# A nanobody against a GNAT family acetyltransferase, one change at a time

Let's begin with a tryptophan. It sits on a helix of our target, a GNAT family N-acetyltransferase from Thermomonosporaceae, and offers a binder both a broad ring to lean on and an NH group that can donate a hydrogen bond.

Here is the target: MGDDQRSWTGPGGLRVTAVRLTGAHRVWAEFAGVRGESALLATRDGAFVGRGYYPSVAELGEVIDLAELRMR

And here is our starting nanobody: QVQLQESGGGLVQPGGSLRLSCAASGFTFSSHSMYWVRQAPEKGLEWVSTISPSGSETYYKESVKGRFTVSRDNAKNTLYLQMNSLKPEDAAQYYCATAYISPSGELTDYRGQGTQVTVSS

Predicted complex (target, then binder):
């Protein structure tokens, strides 16, 4: 069965998912300048927030309000 | 159905300029990040630039920073790439592209048919 992924949700359809950078995720993360084994993917109703993929919570926090996220 | 149609390619001399356009339809253009990618003969697909849905954030491959400018007009559903100071290594088929994450978590992507940029001395 697929990866064990952690995700968080926020207002306005916001979702942050810790994804492994394999397959299509790797390609699109590289488009966002993100390399490594994993990244944080931020979407709002499926559309990428900012550059979409972020290498750290710190960089993600520059784009969204982390205090509004809830663990799934 | 999603359609992305690139235009504006052509032949230029080194140091020249071109402006590419990408007409989008079939989705809510203003809610998607948009991408320029390119492919030269016998090479893989290479990222060039990204622009956020509102146009407020732009990102560039290092080798094109300062020479290329990505922009969008959400009222016209059009993405642009202004290419200045063109070099032979910029010659490629240029595509506009976008991606979306479905409710099931699946990444779906779209890409146009491309427009050719040729740089010759």

None of these binders has been made or assayed, so every structure and outcome we discuss is computed. Residues are numbered sequentially along each chain, without an antibody numbering scheme.

Our tryptophan is the target's Trp28. Its site also includes the helical residues His25 and Phe31, the strand residues Leu41 and Thr43, and a loop running through Gly46, Phe48 and Gly50. At the outset, the binder meets Trp28 with Tyr35 from CDR1 and with Ala99, Leu107 and Asp109 from CDR3. Each step makes one change to the running best and is judged against it.

## Aspartate in place of Thr108

We put aspartate in place of Thr108 in the binder's CDR3, and predicted binding is improved. Neither side chain makes lasting contact with the target. Nearby, binder Ala97 now meets target Trp28, binder Leu107 takes over from Ile101 against target Phe48, and binder Tyr100 leaves target Gly46.

Perhaps the loop settles differently, though the contacts offer no direct explanation. We carry Asp108 forward.

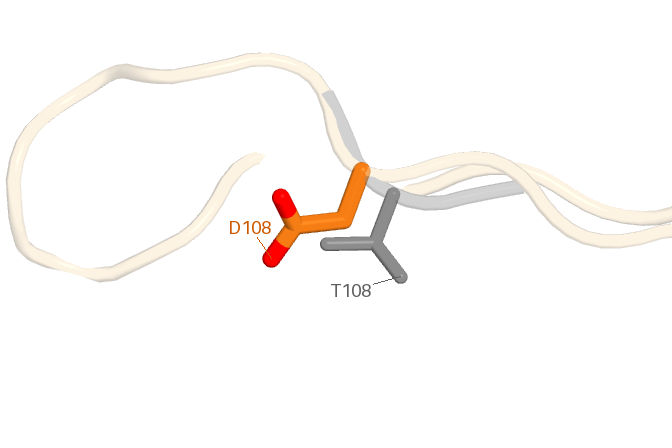
Aspartate in place of Thr108, with the old side chain gray and the new one orange; target residues, blue in these close-ups, are too distant to appear here. These views use one predicted model apiece and draw its polar contacts as dashes; only those that persist from model to model count as bonds in the text.

## Tyrosine in place of Ile101

With tyrosine in place of Ile101, also in CDR3, predicted binding is improved. The isoleucine rests on the target's Leu41 and Thr43 and forms a backbone-to-backbone hydrogen bond with Gly46. Tyrosine keeps all of that and extends to the target's Thr17 and His25, while binder Tyr100 returns to Gly46.

The longer, flatter side chain seems to bridge the target's strands and helix, covering surface that isoleucine cannot reach. Tyr101 joins the running best.

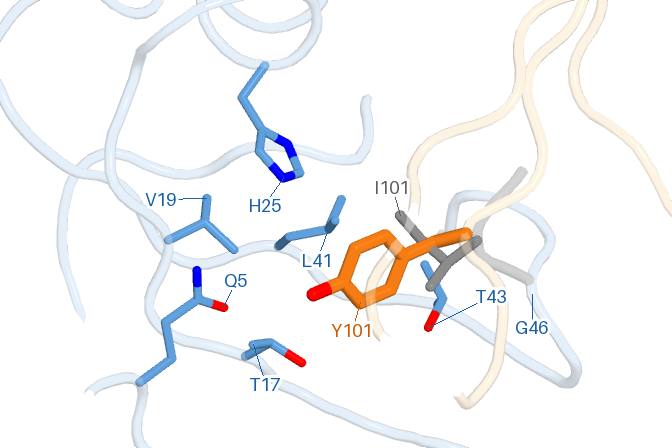
Tyrosine in place of Ile101, among target residues including Thr17, His25, Leu41, Thr43 and Gly46.

## Lysine in place of Ala97

Lysine in place of Ala97, at the base of CDR3, leaves predicted binding sharply reduced. Alanine touches the target's Trp28, and lysine touches both Trp28 and Phe31. The binder's Tyr35 and Trp47 pick up target Arg51, but Trp47 loses target Phe31 and binder Tyr101 loses target Thr17.

So reaching more of the target need not help. A plausible reading is that a long, charged side chain is costly to bury against aromatic rings and crowds its neighbors. We keep Ala97.

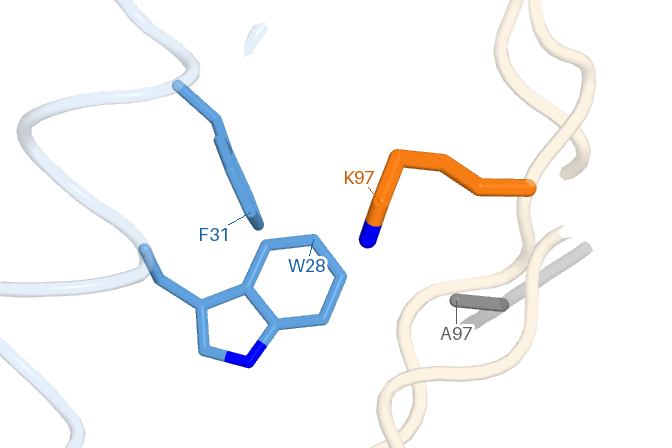
Lysine in place of Ala97, beside the target's Trp28 and Phe31.

## Leucine in place of Tyr35

Now to CDR1, where leucine in place of Tyr35 gives improved predicted binding. By this point the tyrosine lies only against the target's Trp28, whereas leucine engages both Trp28 and Phe48. Binder Ser33 gains a hydrogen bond to the Phe48 backbone. In the framework, Val37 and Trp47 give up their packing against target Phe31, and Trp47 instead bonds to it backbone to backbone and settles against target Gly50.

A smaller hydrophobic side chain probably fits the two target rings better and lets the backbones approach. Leu35 is carried forward.

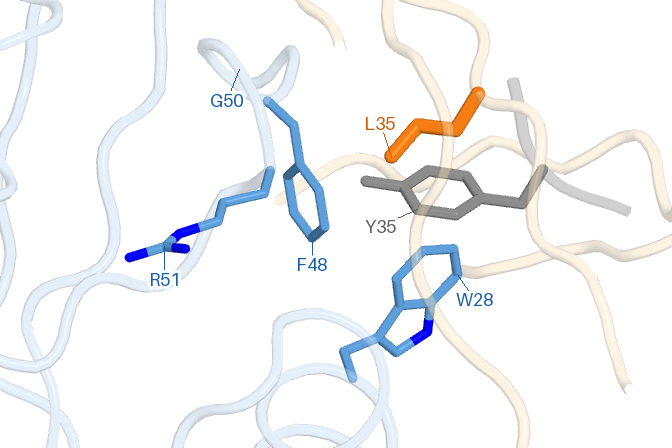
Leucine in place of Tyr35, with the target's Trp28, Phe48, Gly50 and Arg51.

## Asparagine in place of Tyr100

Back in CDR3, we try asparagine in place of Tyr100, and predicted binding is reduced. Both residues lie against the target's Gly46, and nothing else shifts, so the contacts don't account for the result. The ring may cover the target's loop more fully or help shape CDR3. Tyr100 stays.

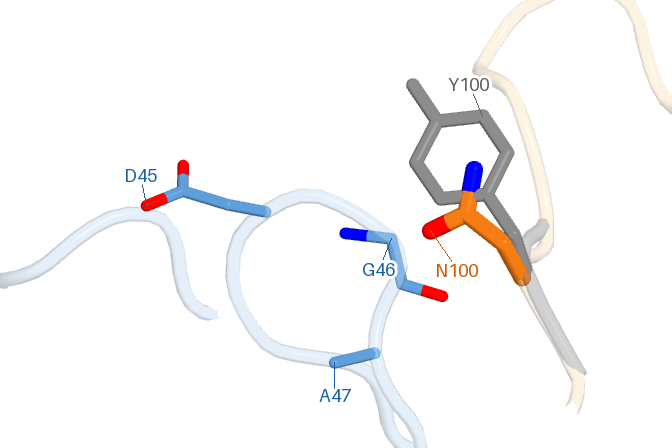
Asparagine in place of Tyr100, next to the target's Asp45, Gly46 and Ala47.

## Aspartate in place of Thr98

When CDR3 carries aspartate in place of Thr98, predicted binding is greatly reduced. Either residue only grazes the target's Trp28, and the differences appear elsewhere. The binder's Leu35 and Ala97 both come away from Trp28, and Tyr101 leaves target Thr17, although binder Val37 regains target Phe31.

This suggests that threonine supports the base of the loop in a way that aspartate cannot. The running best keeps Thr98.

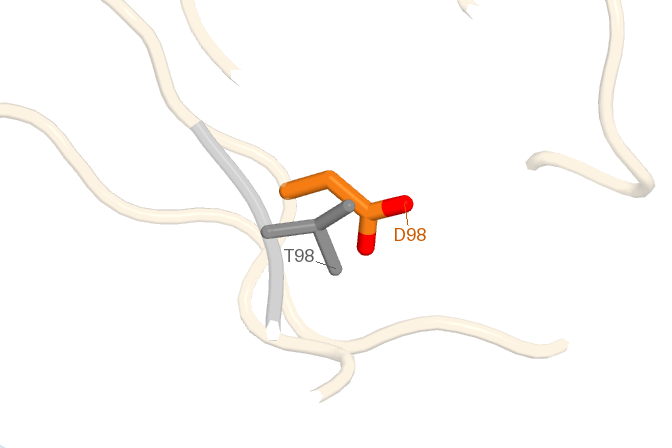
Aspartate in place of Thr98, with no target residue near enough to be drawn.

## Threonine in place of Tyr59

In CDR2, threonine in place of Tyr59 brings a large reduction in predicted binding. Tyrosine spans the target's Gly50 and Val63, while threonine holds only Gly50. The short side chain apparently cannot reach the hydrophobic surface of Val63, so we stay with tyrosine.

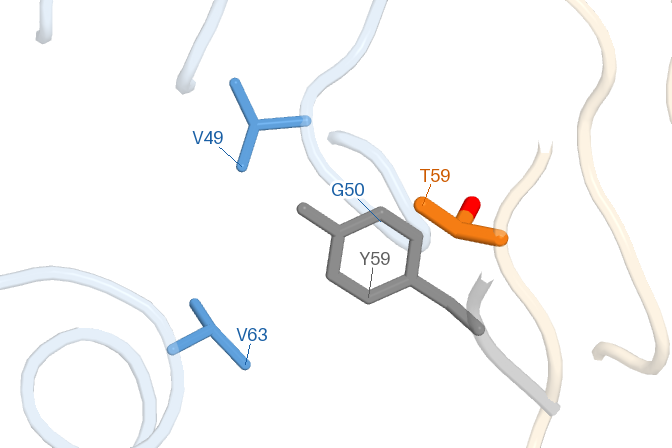
Threonine in place of Tyr59, with the target's Val49, Gly50 and Val63.

## Glutamine in place of Thr50

This step puts glutamine in place of Thr50 in the binder's CDR2, and predicted binding is strongly reduced. Threonine sits against the target's Gly50 and hydrogen-bonds to its backbone. Glutamine preserves the bond but leans on target Arg51 instead. Meanwhile, binder Trp47 loses Gly50 and Arg51, and trades its backbone hydrogen bond with target Phe31 for packing.

Glycine has no side chain, so a partner can come very close, and glutamine's extra length probably disrupts that close fit. Thr50 is retained.

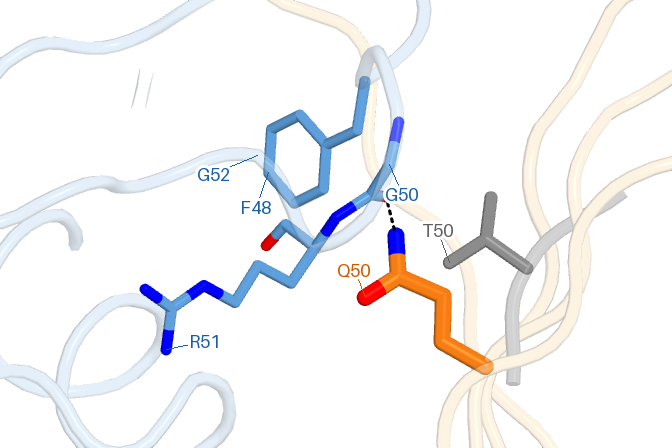
Glutamine in place of the binder's Thr50, facing the target's Phe48, Gly50, Arg51 and Gly52.

## Valine in place of Thr98

With valine in place of Thr98 in CDR3, predicted binding is greatly reduced. Valine, like threonine, hardly touches the target's Trp28, yet the binder shifts on the target. Binder Leu35 leaves Trp28, and the hydrogen bonds from binder Ser33 and Trp47 to the target's backbone disappear. New contacts form along the target's helix at Glu30, Phe31 and Ala32.

Valine has nearly threonine's shape but no hydroxyl, while aspartate is polar but charged and differently shaped. Since both fare badly, the loop may depend on threonine's particular combination of branching and a hydroxyl. We keep it.

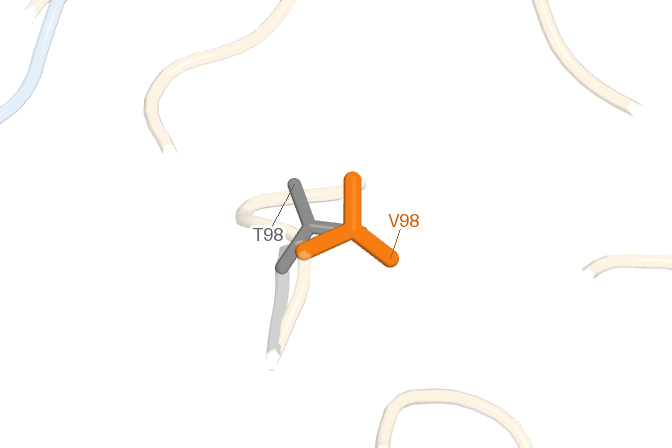
Valine in place of Thr98, with the old binder laid onto the new pose and no target residue close enough to show.

## Glycine in place of Asp109

Glycine in place of Asp109, in CDR3, leaves predicted binding essentially unchanged. Aspartate lies against the target's Trp28 and hydrogen-bonds to it. Glycine merely brushes that ring, and binder Leu35 loses its contact with it too.

The contacts alone would suggest a penalty. One possibility is that the hydrogen bond only just repays the cost of stripping water from a carboxylate. With no clear gain, Asp109 remains.

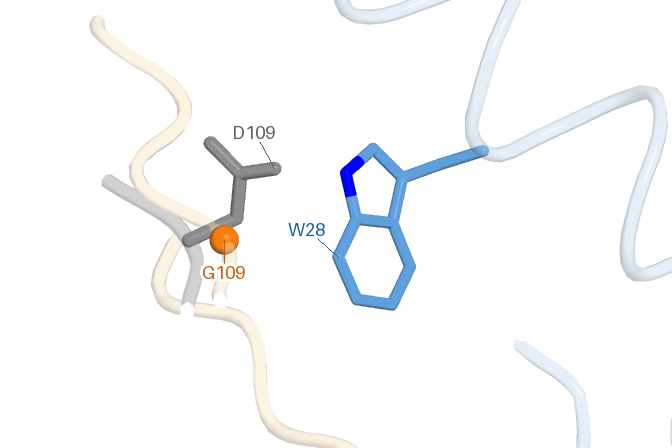
Glycine in place of Asp109, beside the target's Trp28.

## Asparagine in place of Tyr59

We try asparagine in place of Tyr59 in CDR2, and predicted binding is severely reduced. Where tyrosine covers the target's Gly50 and Val63, asparagine only skims Gly50 and Arg51. Binder Trp47 also loses Gly50 and binder Tyr101 loses target Thr17, though binder Ser33 gains packing against target Phe48.

Both short polar replacements give up Val63, which points to the reach and surface of the aromatic ring. Tyr59 stays.

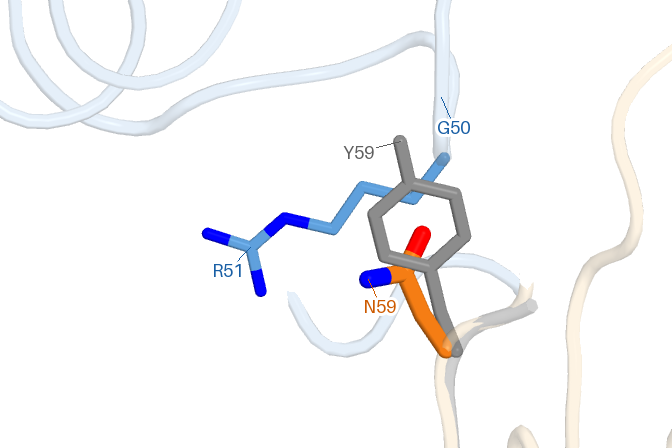
Asparagine in place of Tyr59, near the target's Gly50 and Arg51, with the old binder laid onto the new pose.

## Valine in place of Leu107

Put valine in place of Leu107 in CDR3, and predicted binding is sharply reduced. Leucine touches the target's Ala24, His25 and Phe48, but valine reaches only Ala24. Binder Tyr101 rearranges as well, leaving target Thr17 to meet Phe48 and hydrogen-bond with target Tyr53.

Both side chains are hydrophobic, so length and branching are the likely issue: leucine can span from the target's helix to its loop. We hold on to Leu107.

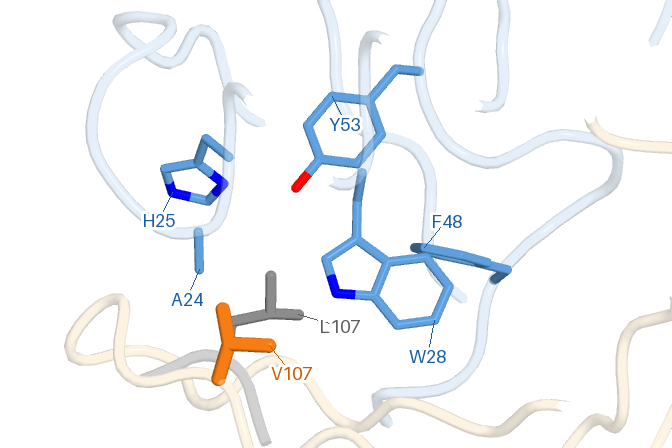
Valine in place of Leu107, with the target's Ala24, His25, Trp28, Phe48 and Tyr53.

## Aspartate in place of Ser102

For aspartate in place of Ser102, in CDR3, predicted binding is reduced. Serine's backbone forms a hydrogen bond with the target's Arg15. Aspartate has no persistent contact with the target, and binder Leu35 slips off target Trp28.

You might expect an acid near an arginine to form a salt bridge, but none appears. The original bond depends on backbone position, which aspartate may disturb. Ser102 is kept.

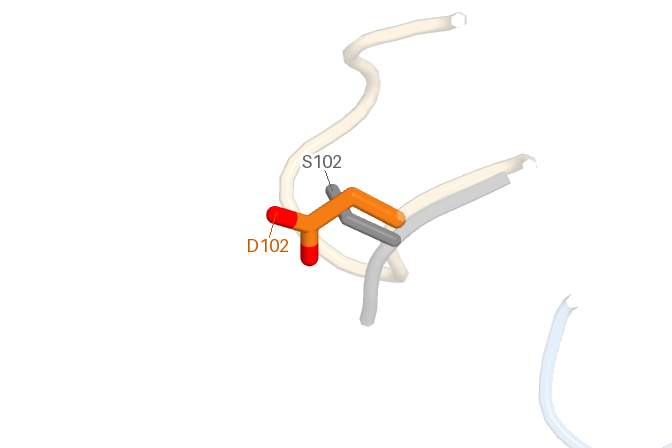
Aspartate in place of Ser102, with no target residue within drawing distance.

## Isoleucine in place of Leu35

With isoleucine in place of Leu35 in CDR1, predicted binding is about the same. Both isomers nestle against the target's Trp28 and Phe48, and the other contacts hold. This position seems to accept either branching pattern in a hydrophobic side chain of this size. The running best keeps leucine.

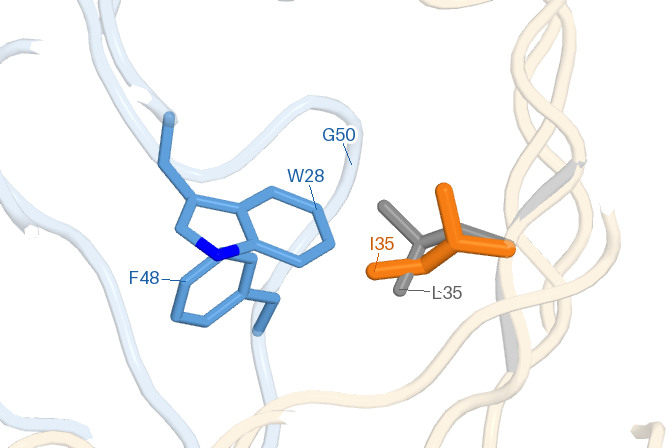
Isoleucine in place of Leu35, with the target's Trp28, Phe48 and Gly50.

## Asparagine in place of Leu35

At the same position, asparagine in place of Leu35 gives reduced predicted binding. Asparagine still touches the target's Trp28 but loses Phe48. It is close to leucine in size, so its polar amide is probably a poorer match for these aromatic surfaces. Notice that the tyrosine we replaced earlier also lacks the Phe48 contact at that step. Leu35 stays.

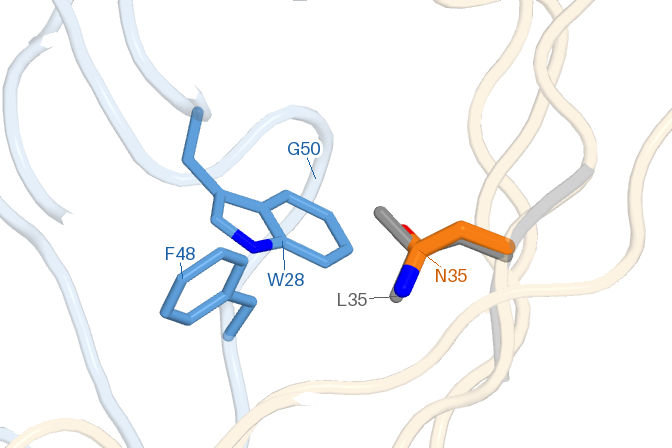
Asparagine in place of Leu35, with the target's Trp28, Phe48 and Gly50.

## Tryptophan in place of Tyr101

We put tryptophan in place of Tyr101 in CDR3, and predicted binding is greatly reduced. In the running best, tyrosine lies against the target's Thr17, His25, Leu41 and Thr43, keeps its backbone bond to Gly46, and also hydrogen-bonds to Gln5.

The tryptophan variant cannot be placed reliably on the target, so we have no new contacts to interpret. Tyrosine may fill a space that isoleucine underfills and the larger indole overfills, but that remains a guess. We keep Tyr101.

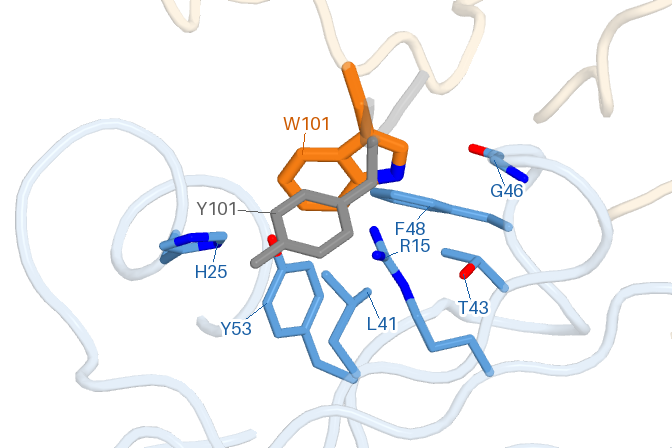
Tryptophan in place of Tyr101, with the variant laid onto the earlier design's pose among target residues including His25, Leu41, Thr43, Gly46 and Phe48.

## Leu35, Tyr101 and Asp108 together

The overall best design has leucine in place of Tyr35, tyrosine in place of Ile101 and aspartate in place of Thr108. Its predicted binding is greatly improved over the start, and its interface is modelled with confidence.

Here is its sequence: QVQLQESGGGLVQPGGSLRLSCAASGFTFSSHSMLWVRQAPEKGLEWVSTISPSGSETYYKESVKGRFTVSRDNAKNTLYLQMNSLKPEDAAQYYCATAYYSPSGELDDYRGQGTQVTVSS

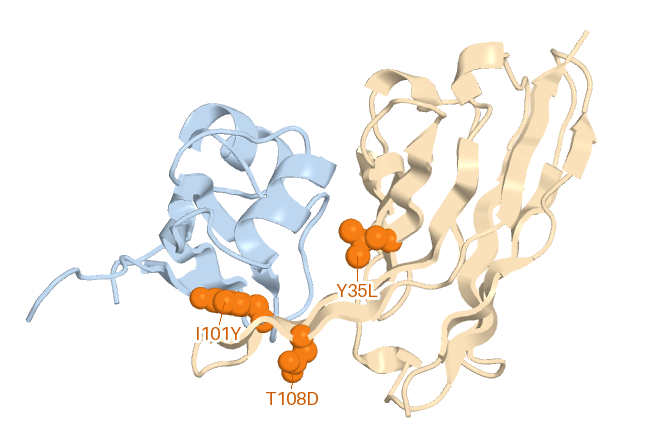
The whole final complex, with the target pale blue, the binder pale orange and the side chains that differ from the start as orange spheres.

So what does this target want? Around its Trp28 and Phe48, the predictions favor hydrophobic binder residues of well-matched size: leucine or isoleucine at 35, leucine at 107 and a small alanine at 97. They favor tyrosine at 101 to bridge the target's strands and helix, at 59 to reach its Val63, and at 100 beside its Gly46.

They also favor a compact Thr50 against the target's loop backbone, and Ser102 beside the target's Arg15. The binder's Thr98 and Asp108 are preferred despite little or no contact, whereas its Asp109 can give way to glycine at little predicted cost.

What the predictions advise against is lysine at 97, aspartate at 98 or 102, valine at 98 or 107, short polar replacements at 35, 59 or 100, and side chains that outgrow threonine at 50 or tyrosine at 101.